# Editing a minibinder against a Bacillota nucleotidyltransferase domain-containing protein

Target sequence: MYLDMCKLITKRIKNRNIHIADIKEDYIDNIISSADLCDQINRIILFGSAAEDRCTEQSDIDIAVFGSQTKSRMYASKGYKAFIQAVVSYGGAQDYDILYFDDRKTYSGGIMSDIQKGEVLYSRG

Starting binder: QKIIEAFVDFIESLLASGFSEDKMFDKLFQFIAKNEEKIEEEFGDNKEKLLDAIIEELKEREYSKQDLEFIQSELKIILLDFDDDDDDEDEEQ

Folding the sequences together gives this model.
């Protein structure tokens, strides 16, 4: 039995190359283009199966968002609400797992190890 | 009131999920953002009524006070916009 497996493609973002699942490219493009809706977002990192060669159509898109506010302040902000709405409404049936981190804090643990292996989709500077 | 049923079903799945509180907060925020149009259609600008209705339904489900307080706190942040603009956001005309 053959599973319908994705392929990793190389995507050029400004002056760097990242590797993403081909079947998720349109959704990832939408994430990147939507990031400017919130000027408090510093970085967005794609991790999990969409950054690996084992992604399927049913796979979630896992992203970590690092911003310049506490989670409570960010989730109360109009900019971040607009960003998340633009992302999760795109494509209809695509599921996302979107984690938020305050970039001013230090994080450790297993999930941070996975995120550190990921692909940087967006970076303000 | 279809959006209330959707909220209650979703929140019950979160409370049963084994997710950390931080992850539940992320998921709740994502759910609300995805359903903004339906929320607007059924409740308009009255997000306090929406929050109260959700909590009232959950109280009938025998959840702990700790679980109810967690959900209420997170919904207040997301629905009531604590990084709120000045009073002009309510269009005082």
């Amino acid at each position: 039995m053959y599973l319908d497996m994705c392929k990793l493609i190389t995507k050029r973002i400004k002056n760097r190359n990242i590797h993403i699942a081909d079947i998720k490219e349109d959704y990832i493009d939408n994430i990147i283009s939507s990031a400017d809706l919130c000027d408090q977002i510093n970085r967005i990192i794609l991790f999990g199966s969409a950054a690996e060669d084992r992604c399927t159509e049913q796979s979630d898109i896992d992203i970590a968002v690092f911003g310049s506010q506490t989670k409570s302040r960010m989730y109360a902000s109009k900019g971040y609400k607009a960003f998340i709405q633009a992302v999760v409404s795109y494509g209809g049936a695509q599921d996302y797992d979107i984690l938020y981190f305050d970039d001013r804090k230090t994080y450790s643990g297993g999930i941070m190890s996975d995120i550190q292996k990921g692909e940087v989709l967006y970076s303000r500077g | 009131q279809k959006i209330i049923e959707a909220f209650v079903d979703f929140i019950e799945s979160l409370l049963a999920s084994g997710f950390s509180e931080d992850k539940m907060f992320d998921k709740l925020f994502q759910f609300i953002a995805k359903n903004e149009e339906k929320i607007e259609e059924e409740f308009g600008d009255n997000k306090e009524k929406l929050l109260d209705a959700i909590i009232e339904e959950l109280k009938e489900r025998e959840y702990s006070k700790q679980d109810l307080e967690f959900i209420q706190s997170e919904l207040k942040i997301i629905l009531l916009d604590f990084d709120d603009d000045d009073d002009d956001e309510d269009e005082e005309q």

All structures and effects on binding described here were predicted by computer, not measured in a laboratory.

## Round 1: F29I

F29I was predicted to be helpful, and this variant became the parent, the design on which further edits were made. In the binder's helix 2, F29 had lain against the target's Y75, Y80, K81 and I84. The smaller isoleucine kept only the tyrosines, while binder F82 gained contact with target K78. A compact, branched hydrophobe may fit beside these rings more comfortably than another ring does.

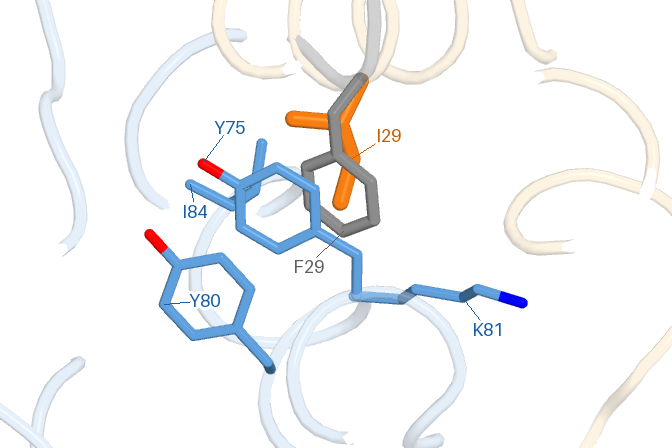
F29I beside target Y75, Y80, K81 and I84, with the old side chain gray, the new one orange and target residues blue. The close-ups each come from a single predicted structure, whose polar contacts are dashed; a bond that most other predictions lack is treated as absent in the text.

## Round 2: I78W + D84Q

Together, I78W + D84Q were predicted to be very harmful, and the parent stayed. I78, in helix 4, had hydrogen-bonded through its backbone to target K81, while loop residue D84 only grazed target K78. The variant could not be placed reliably on the target. Tryptophan's bulk may have disturbed that backbone approach, but the two edits cannot be separated.

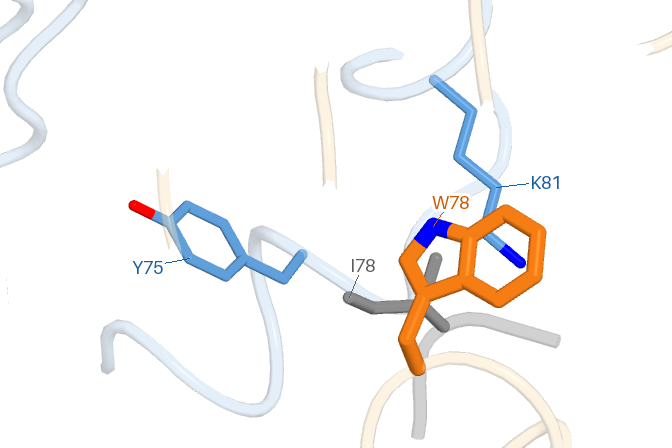
I78W with target Y75 and K81.

## Round 3: E36R

The charge reversal E36R was predicted to be harmful and was dropped. On helix 2, glutamate had only brushed target Q85, whereas arginine packed against it. Binder F82 also lost target K78. These small contact changes do not clearly explain the result, though added positive charge may be unwelcome near the target's lysines.

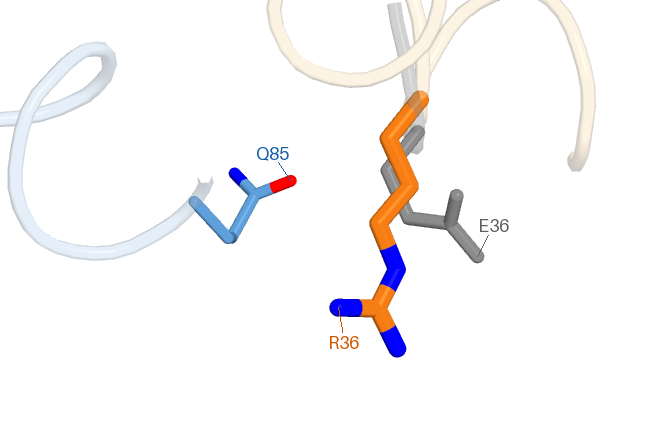
E36R with target Q85.

## Round 4: F25L + D84L

A large predicted harm followed from F25L + D84L, so neither was kept. The ring of F25, on helix 2, had covered target K71, S72 and Y75, but leucine missed S72. Although L84 reached target R73 and A76, binder D22 lost its salt bridge to K71, and binder I77 left Y75 and A76. The ring may support the neighbouring contacts, though the loop edit could share the blame.

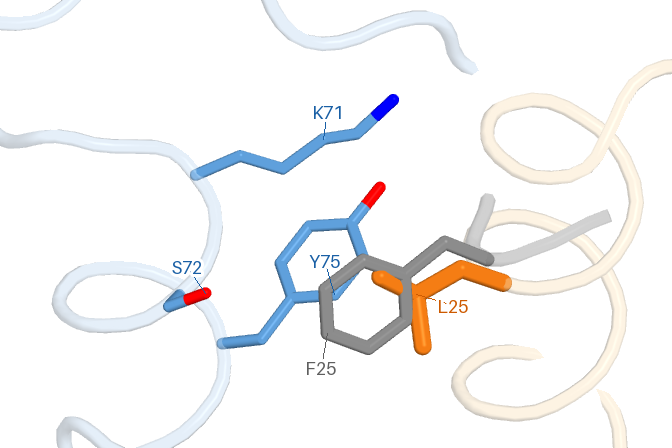
F25L with target K71, S72 and Y75.

## Round 5: D26L + I29F + D87E

The combination D26L + I29F + D87E was predicted to be very harmful and was discarded. D26, on helix 2, had formed a salt bridge with target K71, hydrogen-bonded to Y75 and rested on L99. Leucine can make neither polar bond, and in a shifted pose it lay against target I84 and the strand residues Y96, D97 and I98. The restored F29 met target I84 and Q85 instead of the tyrosines. Loop position 87 made no lasting contact with either side chain.

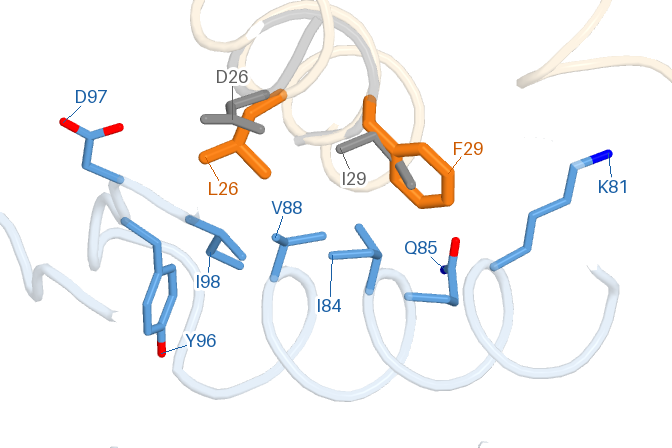
D26L + I29F, with the old binder laid onto the new pose, near target K81, I84, Q85, V88 and Y96 to I98.

## Round 6: D22N + F25D + D87L

D22N + F25D + D87L also proved very harmful in the prediction, leaving the parent in place. At position 22 of helix 2, neutral asparagine kept the backbone hydrogen bond to target K71 but lost the salt bridge. D25 supplied a new one, yet no longer touched target S72, and binder I77 lost S72, Y75 and A76. L87 just brushed target R73. Relocating the charge apparently did not make up for the lost packing.

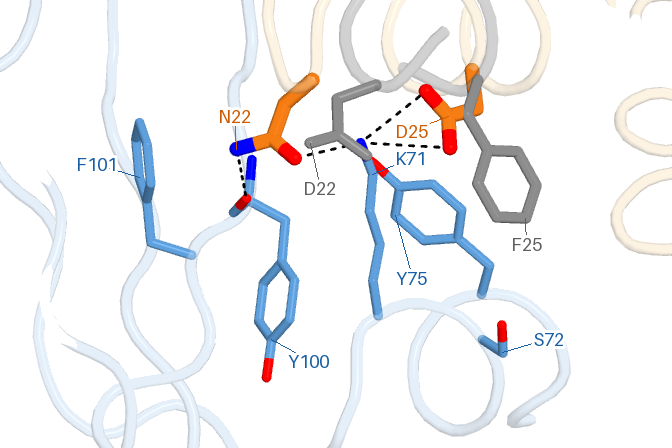
F25D + D22N with target K71, S72, Y75, Y100 and F101.

## Round 7: F25Q + D26L + Q30K

Predicted binding was greatly harmed by F25Q + D26L + Q30K, and all were rejected. Q25 kept only target Y75, while L26 again traded its polar bonds for packing near target I84 and I98. Q30, on helix 2, had hydrogen-bonded to the target backbone at Y96 and I98, but lysine bonded at G92 and Q94. The pose shifted, plausibly because several anchors went at once.

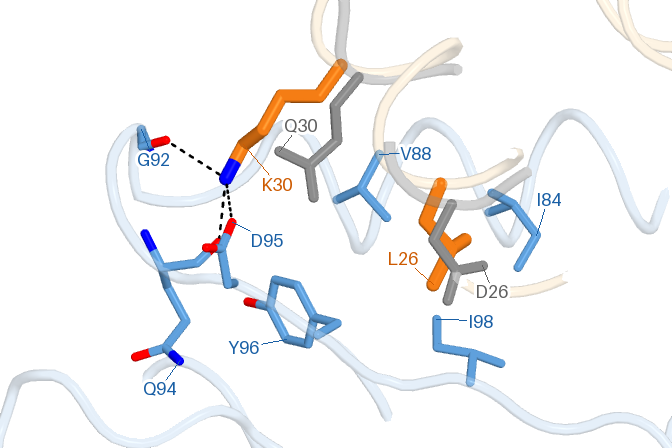
D26L + Q30K, with the old binder laid onto the new pose, near target I84, V88, G92, Q94, Y96 and I98.

## Round 8: Q30K

On its own, Q30K was predicted to be harmful and was not retained. Lysine left the target's Y96 and I98 to pack on V88 and hydrogen-bond to the backbone of G92. The binder shifted, and its D22, F25 and D26 all lost contacts with target K71. A long, charged side chain seems poorly suited to the spot beside I98.

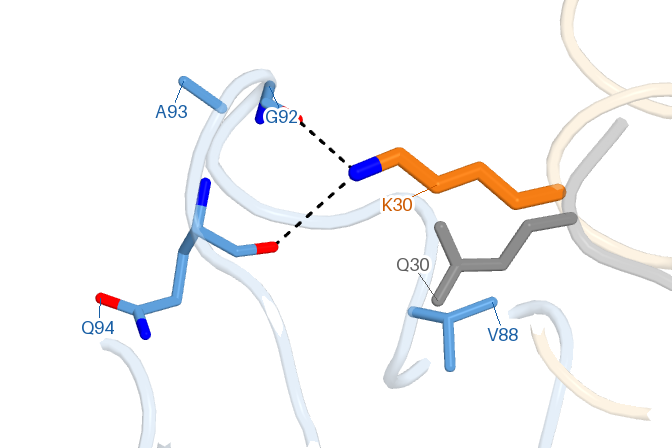
Q30K, with the old binder laid onto the new pose, near target V88, G92, A93 and Q94.

## Round 9: F25Q + I29M + Q30N

The parent also survived F25Q + I29M + Q30N, which was predicted to be harmful. Q25 touched only target K71, giving up S72 and Y75. M29 held both target tyrosines and added K81, while the shorter N30 kept its contacts with target I98 but lost the hydrogen bond to Y96. Binder K34 left target V88. Removing the F25 ring is a plausible cause, though it was not tested alone.

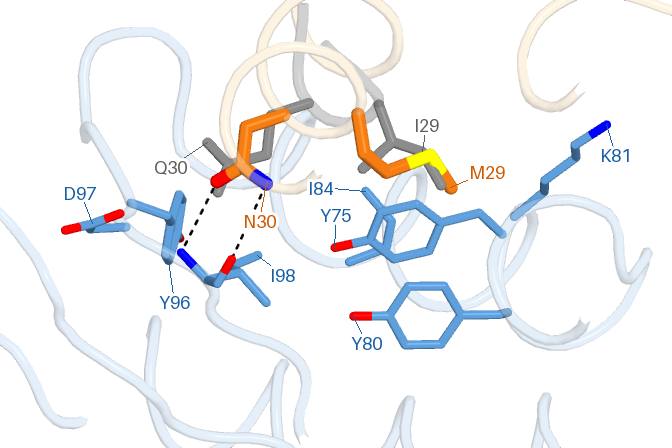
I29M + Q30N with target Y75, Y80, K81, I84 and Y96 to I98.

## Round 10: K34E + I77Q + I78E

K34E + I77Q + I78E was predicted to be very harmful and was set aside. No dependable pose emerged. K34, on helix 2, had packed on target V88 and paired with D95, which a glutamate would tend to repel. On helix 4, I77 had covered target S72, Y75 and A76, and I78 had bonded to K81 through its backbone. Making both isoleucines polar may have weakened packing against the target or within the binder.

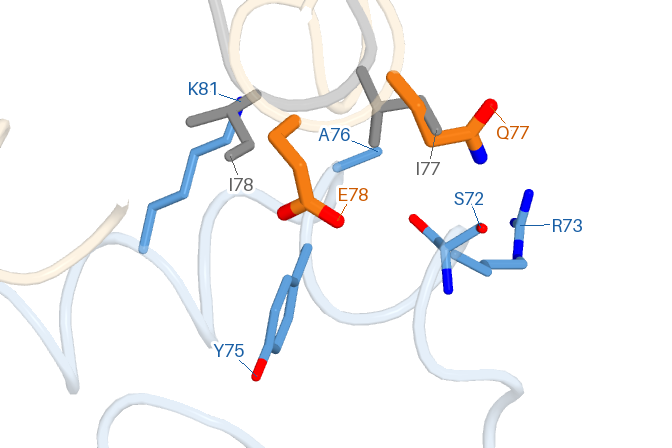
I77Q + I78E, with the variant laid onto the parent's pose, near target S72, R73, Y75, A76 and K81.

## Round 11: A33L + D86N

The prediction for A33L + D86N was one of severe harm, and the parent was unchanged. A33, on helix 2, had sat against target I84, while loop residue D86 had only skimmed target R73. The variant had no trustworthy pose. Alanine lets helices approach closely, so leucine may have been too large, although the lost loop charge could also have mattered.

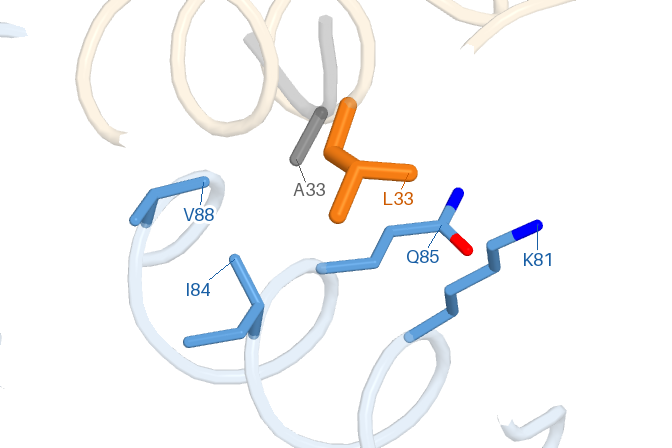
A33L with target K81, I84, Q85 and V88.

## Round 12: D26Y + Q30Y

Introducing two tyrosines, D26Y + Q30Y, was predicted to be very harmful, and the pair was dropped. Y26 abandoned target K71 and Y75 for V88, Y96 and I98, while Y30 moved from the target's strand to V88 and S89. In the shifted pose, binder F25 lost target K71 and binder K27 lost its salt bridge to D97. The rings found hydrophobic partners, apparently at the cost of the original alignment.

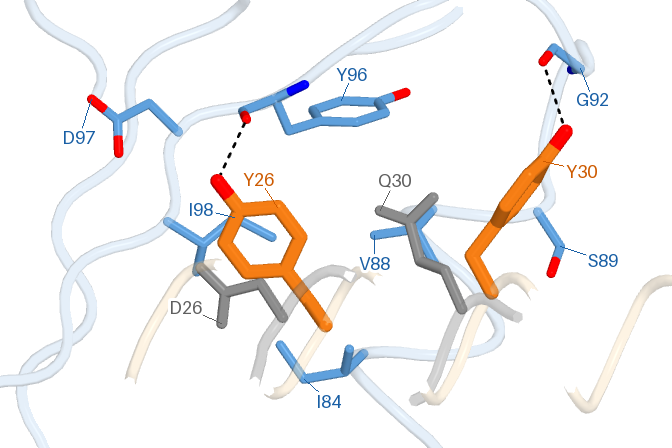
D26Y + Q30Y, with the old binder laid onto the new pose, near target I84, V88, S89 and Y96 to I98.

## Round 13: D26T + Q30F

D26T + Q30F was predicted to be harmless, but offered no clear gain and was not carried forward. The pose shifted, with T26 on target V88 and F30 on V88 and S89. Binder D22 now hydrogen-bonded to target Y75 and the backbone of Y100, and packed on L99. It thus took over much of D26's role, which may explain why this replacement of D26 was tolerated.

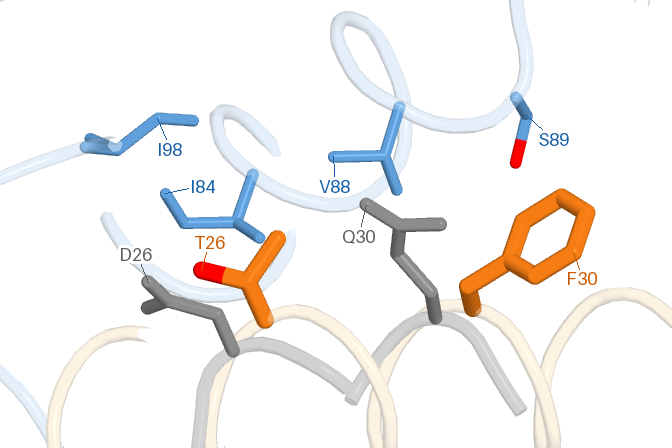
Q30F + D26T, with the old binder laid onto the new pose, near target I84, V88, S89 and I98.

## Round 14: A33H + I77T + I78Y

With A33H + I77T + I78Y, the predicted harm was large, and the edits were discarded. No reliable complex was modelled. Histidine added bulk where A33 had met target I84, threonine reduced the hydrophobic surface that I77 had offered to target Y75 and A76, and tyrosine enlarged position 78 near target K81. Any of these could have spoiled the fit.

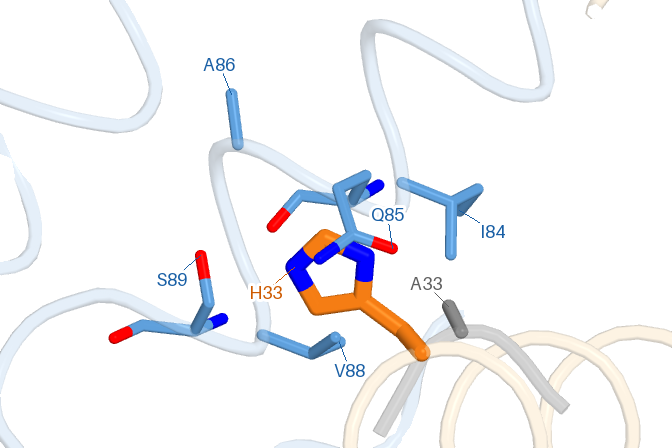
A33H, with the variant laid onto the parent's pose, near target I84, Q85, A86, V88 and S89.

## Round 15: D22V

The single edit D22V was predicted to be very harmful, so the parent remained. Aspartate had held target K71 through both a salt bridge and a backbone hydrogen bond, and with valine the binder found no convincing pose. Valine lacks the charge and is a relatively poor helix former, so it may have undermined both bonds.

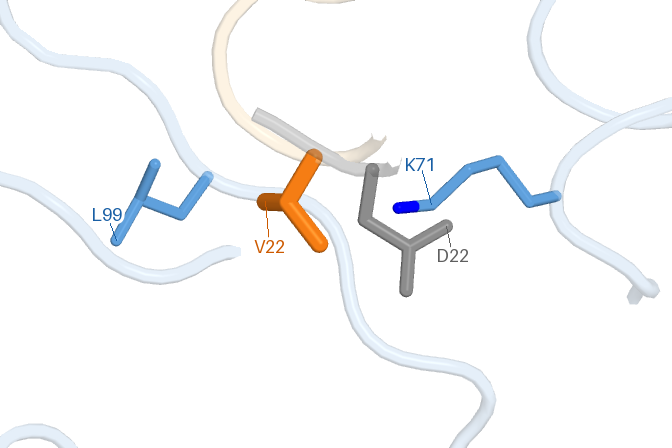
D22V with target K71 and L99.

## Round 16: D84S + E89D

The loop edits D84S + E89D were predicted to be helpful and gave a new parent. Position 84 went from grazing target K78 to grazing S72, and the previously unengaged position 89 now brushed target R73. Elsewhere, binder D81 formed a salt bridge with target K81, binder D85 hydrogen-bonded to T70, and binder E36 packed on Q85. Binder K34 lost target V88, and F82 lost K78. The gain may have come indirectly, from a rearranged acidic tail.

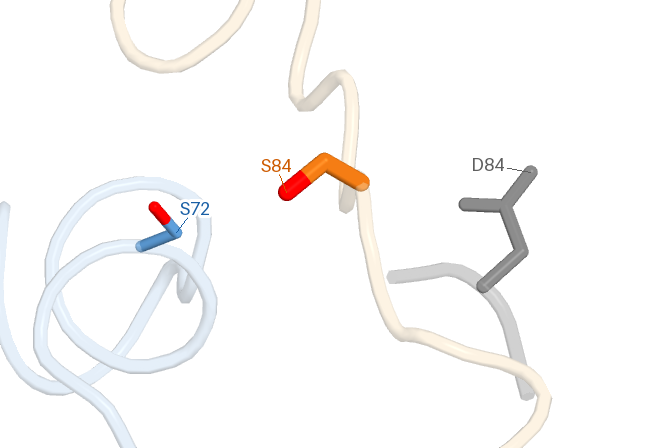
D84S, with the old binder laid onto the new pose, near target S72.

## Round 17: Q30V + D83P + E91N

Q30V + D83P + E91N was predicted to be helpful, and all three edits were kept. V30 gave up glutamine's hydrogen bonds but still packed on target I98. In the loop, P83 exchanged a salt bridge with target R73 for packing on R73 and A76, while position 91 remained unengaged. Binder S84 gained a backbone hydrogen bond to target S72, D89 paired with K105, and K34 regained V88, though D85 lost T70. Proline may have steadied the tail, but no edit can be credited individually.

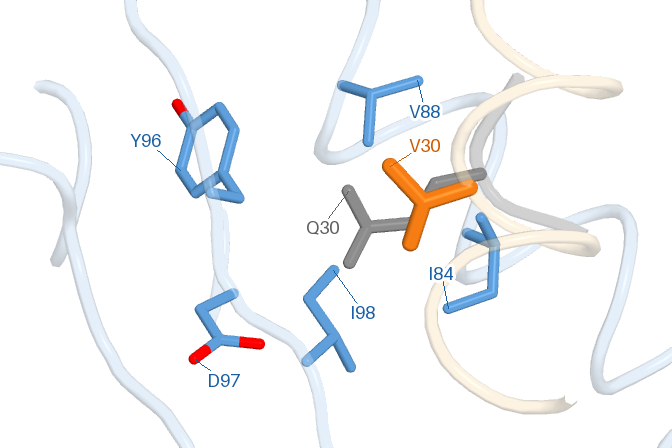
Q30V with target I84, V88 and Y96 to I98.

## The design with F29I + Q30V + D83P + D84S + E89D + E91N

The round 17 variant was the best overall. It had a confidently modelled interface and was predicted to bind far better than the starting binder.

Final binder: QKIIEAFVDFIESLLASGFSEDKMFDKLIVFIAKNEEKIEEEFGDNKEKLLDAIIEELKEREYSKQDLEFIQSELKIILLDFPSDDDDDDNEQ

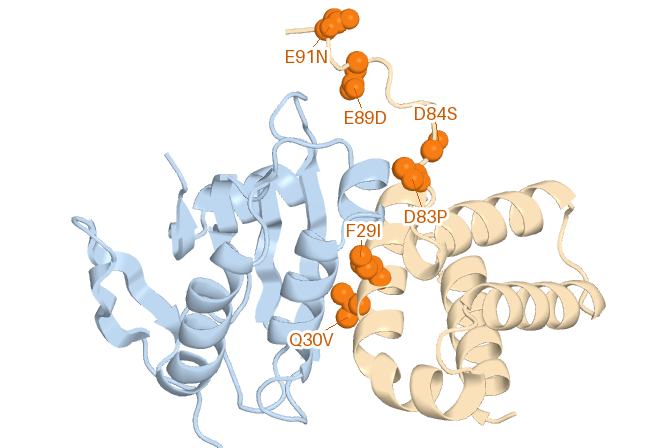
The whole final complex, with the target pale blue, the binder pale orange and side chains that differ from the start shown as orange spheres.

## What this target wants from a binder

The predictions favor an interface carried by binder helix 2, with acidic residues at 22 and 26 beside target K71. The target's Y75 region suits phenylalanine at binder position 25 and isoleucine at 29, supported by I77 on helix 4, while the backbone of I78 holds target K81. Further along helix 2, the favored arrangement has a modest side chain such as valine at 30 against target I98, alanine at 33 against I84, and lysines at 27 and 34 opposite D97 and D95.

In the tail, the predictions favor proline at 83 and serine at 84, with binder aspartates 81, 87 and 89 meeting target K81, R73 and K105, respectively.

The clearest edits to avoid are D22V, Q30K and E36R, each predicted to be harmful alone. Replacing F25 or I77, enlarging A33 or I78, and putting leucine or tyrosine at 26 were also disfavored, though only in combination with other edits.